Tuning a minibinder against a nucleotidyl transferase domain

The starting design is a helical minibinder of 74 residues that rests mainly by its second helix on the target, a polymerase nucleotidyl transferase domain-containing protein from Actinomycetota. Every structure and binding outcome here is a computer prediction, not a measurement.

Target: MPSDVDLLEALTRVAAETDRLRTQASESLRRAVGEAAESGLTQTQIARAIGRSQPEVSRLIKNYQASKFQPRSHLGMLLAKHRDGILALAHEHRVTNVRVFGSVARGEDDASSDVDLLVDLAPGADLFDLASLDVELEKLLGHKADIVPARMLRSHVARALAEAIAL

Starting binder: SDPAVDRALALAFEVIDRFGDELTLDDIKVIPRVMKYAQRYVDNGGDPDDRREVLYYRDRLREIAEELERRRAQ

On that helix, I28, M35 and Q39 meet nonpolar target side chains, while K29, R33, K36 and R40 pair with acidic ones. The binder's F13 and D21 in helix 1, and L23 in the following loop, add further contacts. Every replacement is in the binder, and each mutant is compared with the parent, the best design so far.

The loop's L23 makes a backbone hydrogen bond to target H156, and R33 in helix 2 forms salt bridges with target D114 and D146. Does L23F with R33K improve binding, or is it a liability?

Result: It is a large predicted liability. No reliable pose emerges. Lysine keeps the charge but may not span two aspartates as arginine can, or the phenylalanine may disturb the loop.

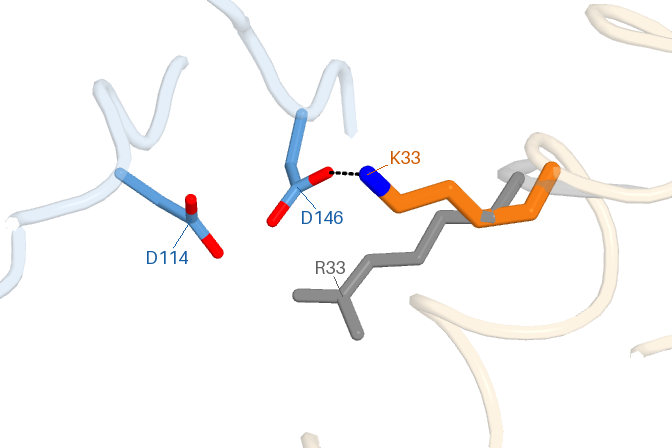
R33K beside target D114 and D146, with the old side chain gray, the new one orange and target residues blue. In every panel, a dashed line is a polar contact in that particular model; only those that persist from model to model count as bonds in the text.

F13 in helix 1 rests on target F128, and M35 in helix 2 touches target L127 and F128. Does the F13K, M35Y mutant lose affinity?

Result: Yes, predicted affinity falls sharply. The binder cannot be placed with confidence. Both replacements bring polar groups to an oily patch, so either could be responsible.

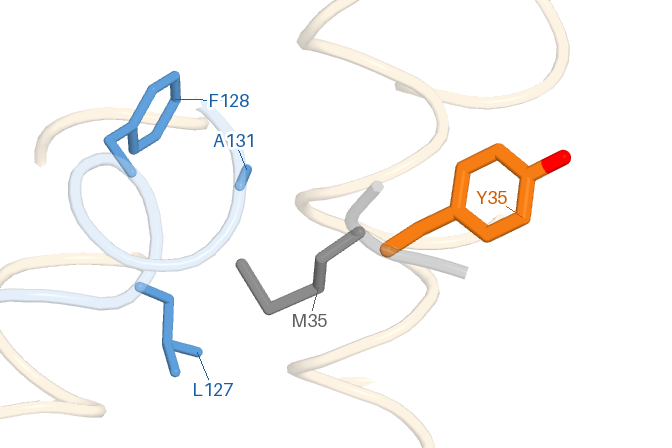
M35Y with target L127, F128 and A131.

In helix 2, I28 lies against target M152 and L153, and Q39 against target V135. Would a mutant carrying I28L and Q39E bind better or worse than the parent?

Result: Worse, as modelled. The binder sits differently, and neither new residue keeps a steady contact. Leucine's different branching may fit poorly, or the target's acidic surface may repel the glutamate.

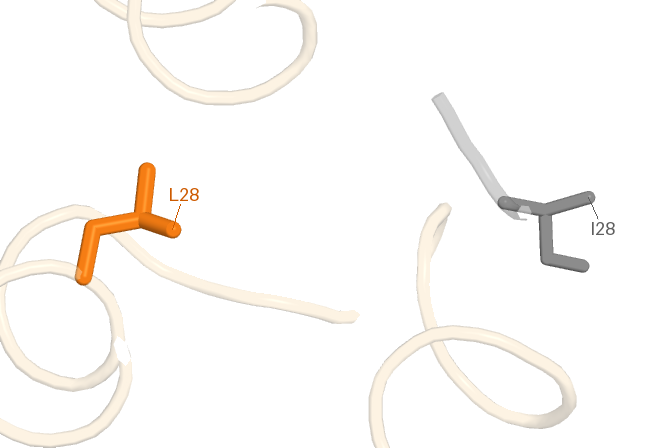
I28L, with parent and mutant superimposed.

Could M35F alone, replacing the methionine that meets target L127 and F128, boost binding?

Result: Yes, predicted binding improves, and this mutant becomes the parent. F35 keeps both partners, while binder L9 now reaches target F128 and binder P32 meets target M152. A rigid, nonpolar ring probably fills this patch better than flexible methionine.

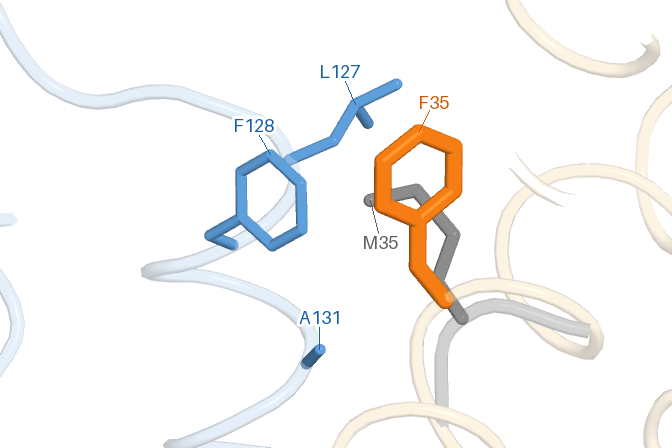
M35F with target L127, F128 and A131.

E53 lies in helix 3 and has no lasting contact with the target. Does E53K make a weaker binder?

Result: Yes, it is computed to be weaker. K53 makes no steady contact either, and binder P32 loses its hold on target M152. The contacts do not explain how the charge reversal causes this.

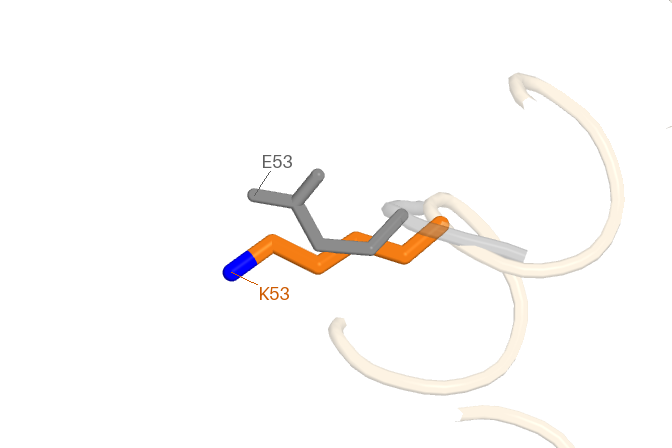
The E53K replacement in the binder.

K29 in helix 2 leans on target F101 and forms a salt bridge with target D116. Is K29E an improvement or a liability?

Result: A severe liability in the prediction. No dependable pose is found. The likely reason is that attraction to the target's aspartate becomes repulsion.

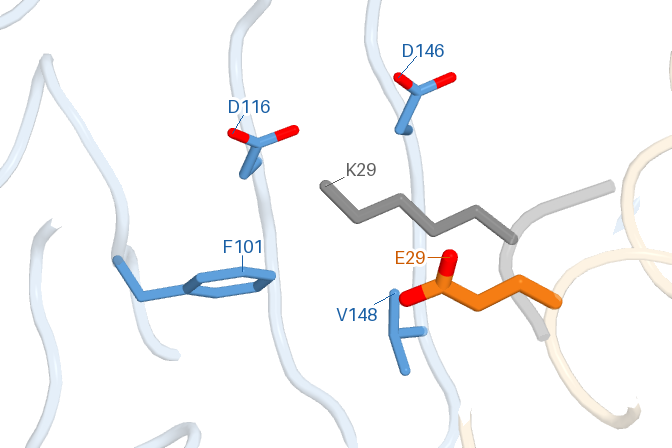
K29E with target F101, D116, D146 and V148.

V5 in helix 1 has no regular target partner, while P32 in helix 2 touches target M152. Does the binder lose affinity with V5I and P32L?

Result: Yes, the expected loss is large. The binder adopts another pose, with I5 on target L127 and L32 lacking a stable contact. The new helix 1 contact may favor a competing arrangement, but the two effects cannot be separated here.

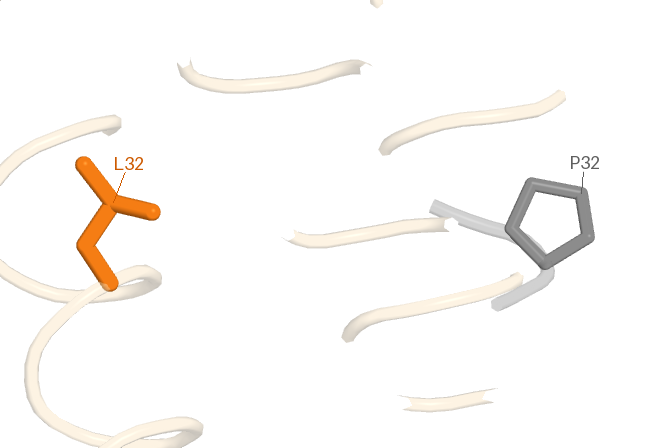
P32L, with parent and mutant overlaid.

The loop's T24 grazes target H156, and F35 covers target L127 and F128. Does T24Y with F35Y bind better or worse than the parent?

Result: Far worse, by prediction. There is no convincing pose. Both mutants with tyrosine at 35 fare badly, hinting that its hydroxyl suits this patch poorly, but each carries another replacement, here a bulky ring in the loop.

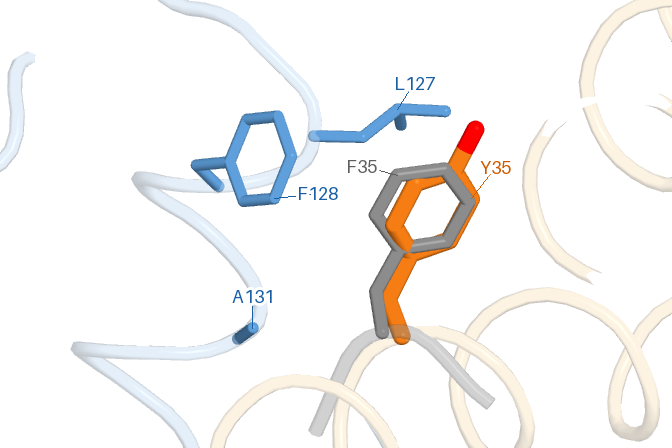
F35Y with target L127, F128 and A131.

K36 in helix 2 lies along target D134 and E138, pairs with the charge of E138 and hydrogen bonds to the backbone of target A145. Its neighbor Y37 just brushes target K144. Could K36H with Y37D strengthen binding?

Result: No, modelled binding drops steeply. The binder finds no clear placement. Histidine is shorter than lysine and mostly neutral, and aspartate adds negative charge, so both plausibly weaken the attraction to this acidic region.

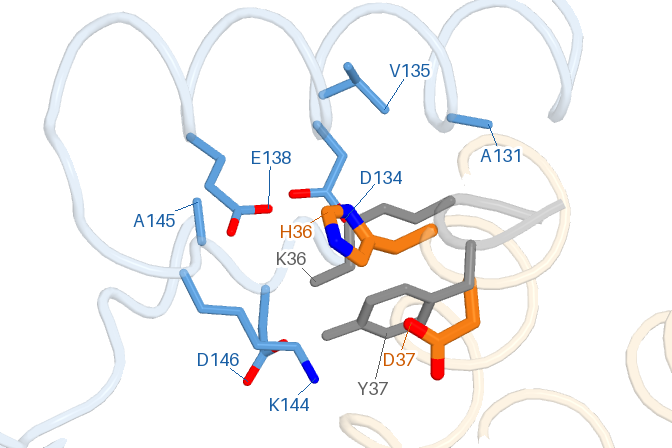
K36H and Y37D with target A131, D134, V135, E138, K144, A145 and D146.

In the parent, P32 still touches target M152, and E53 has no steady partner. Does combining P32L and E53K weaken the binder?

Result: No, it is predicted to be stronger, and both replacements join M35F in the parent. L32 nestles against target V148 and P149, while K53 sits near the like charge of target K144. Binder I16, L25 and K29 gain packing with target M152, V148 and D146, respectively, while binder K29, I31 and K36 lose packing with target F101, M152 and E138.

Leucine offers more nonpolar surface than proline and suits a helix better, which may help reseat the interface. Yet E53K hurts alone, and P32L does badly alongside V5I. The gain belongs to the pair, and the contacts do not explain the lysine's part.

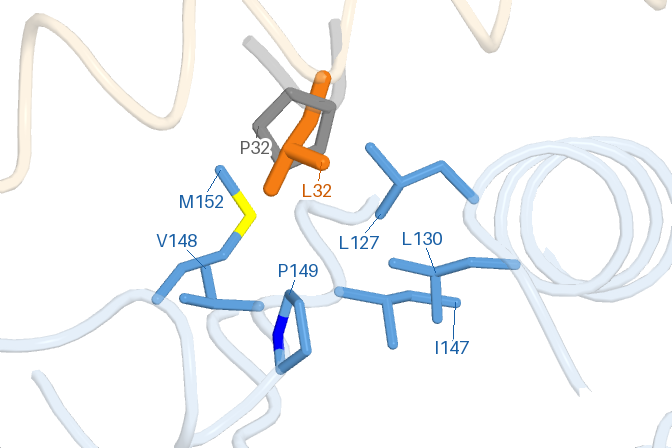
P32L with target L127, L130, I147, V148, P149 and M152.

R40 in helix 2 rests on target V135 and forms a salt bridge with target E138. Does R40P help binding or harm it?

Result: It greatly harms predicted binding. The pose changes, and P40 holds no target residue. Proline removes the charge and lacks the backbone hydrogen that a helix uses, so it probably distorts the helix too.

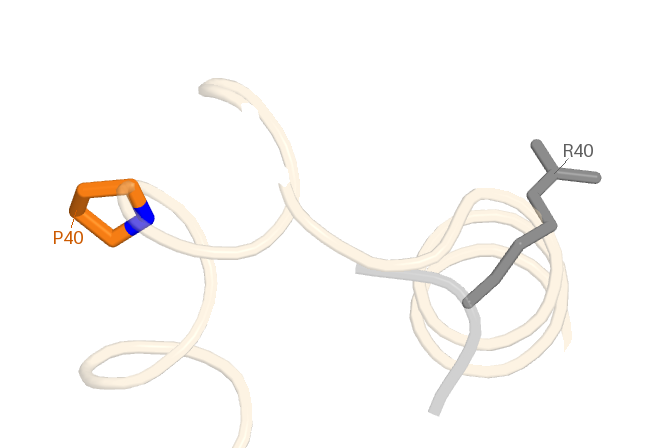
R40P, with parent and mutant superimposed.

D21 in helix 1 makes a salt bridge with target R154, and I28 in helix 2 contacts target M152. Does the D21L, I28R mutant give up affinity?

Result: Yes, computed affinity is much lower. No trustworthy pose remains. Arginine is a poor chemical match for a nonpolar site, and leucine cannot keep the salt bridge, so both may contribute.

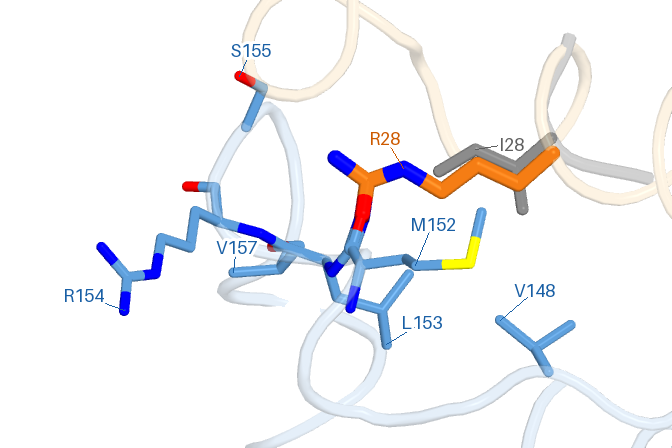
I28R with target V148, M152, L153, R154, S155 and V157.

Y37 in helix 2 has only a glancing contact with target K144. Would Y37W bind better or worse than the parent?

Result: Much worse, according to the prediction. The binder's position becomes uncertain. The larger ring may be hard to accommodate, but so light a contact does not explain so large a loss.

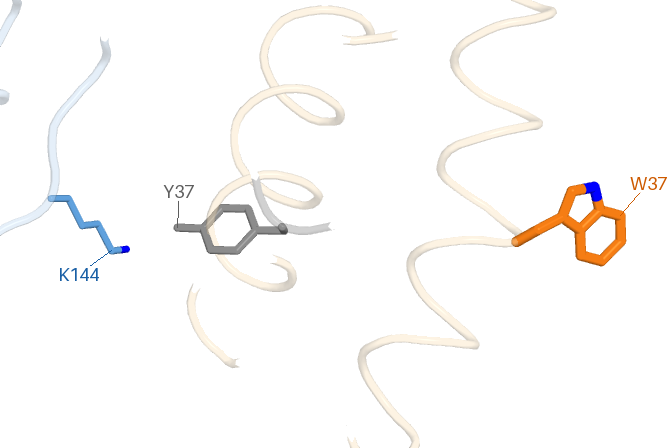
Y37W, overlaid on the parent, with target K144.

Could D21S, which replaces the aspartate paired with target R154, boost binding?

Result: No, binding is expected to stay about level, and the parent is kept. S21 only skims target R154. The salt bridge seems to add little, perhaps because water competes for both charges. This casts more suspicion on I28R in the earlier pair, although serine is not leucine.

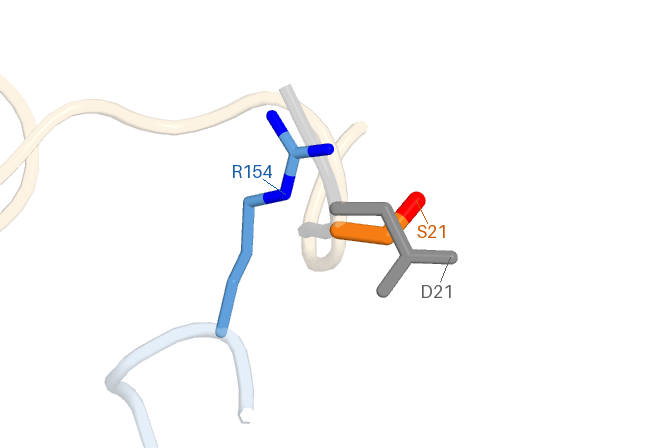
D21S with target R154.

In helix 2, I28 touches target M152, and K36 now forms salt bridges with target D134 and E138. Do I28A and K36V make a weaker binder?

Result: Yes, a far weaker one as modelled. A28 still reaches target M152, and V36 meets target A131 and D134. Binder L25 and L32 pick up target L153 and M152, and binder R33 pairs with target D114, while binder Q39 leaves target S132. The added contacts apparently cannot offset the missing lysine charge, the smaller side chain at 28, or both.

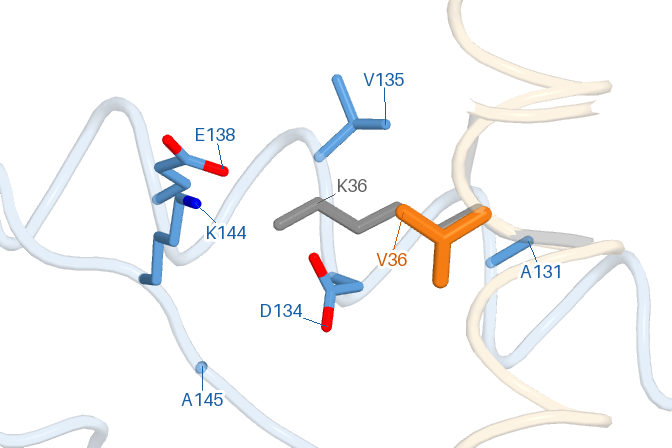
K36V with target A131, D134, V135, E138, K144 and A145.

Also in helix 2, K29 pairs with target D116 and lies against target D146, while L32 sits on target V148 and P149. Is K29E with L32E an asset or a liability?

Result: A major predicted liability. The binder takes a different pose, with E29 on target V135 and E32 lacking a steady partner. The loss fits that seen with K29E alone, and a charge facing the target's valine and proline probably adds a penalty.

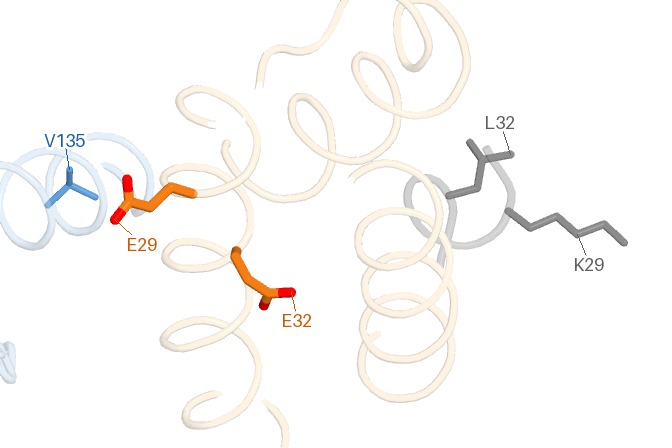
K29E and L32E with target V135, parent and mutant overlaid.

The best design overall carries P32L, M35F and E53K. It has a confidently modelled interface and is predicted to bind far better than the start.

Final binder: SDPAVDRALALAFEVIDRFGDELTLDDIKVILRVFKYAQRYVDNGGDPDDRRKVLYYRDRLREIAEELERRRAQ

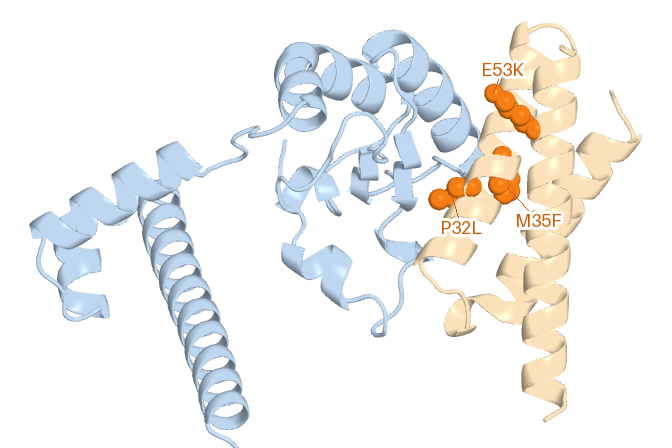
The whole final complex, with the target pale blue, the binder pale orange and side chains that differ from the start as orange spheres.

Against this target, the predictions favor a helix that presents both nonpolar and positive side chains. Binder F35, with L9 and F13 alongside, covers the patch at target L127 and F128, and phenylalanine outperforms methionine at 35. Binder I16, L25, I28 and L32 supply aliphatic packing around target V148, P149 and M152, although leucine at 32 is favored only in the mutant that also gains K53.

Long, positive side chains at binder positions 29, 33, 36 and 40 match target D116, D146, D134 and E138, with the cleanest evidence at 29. By contrast, binder D21 can trade its salt bridge for serine's light touch at little predicted cost.

The predictions argue against glutamate at binder position 29, proline at 40 and tryptophan at 37. Less directly, the double mutants warn against polar or charged groups on the nonpolar patches, more acidic residues along helix 2, and losing the lysine at 36. Combinations deserve their own test, since a replacement that hurts alone can be part of a better design.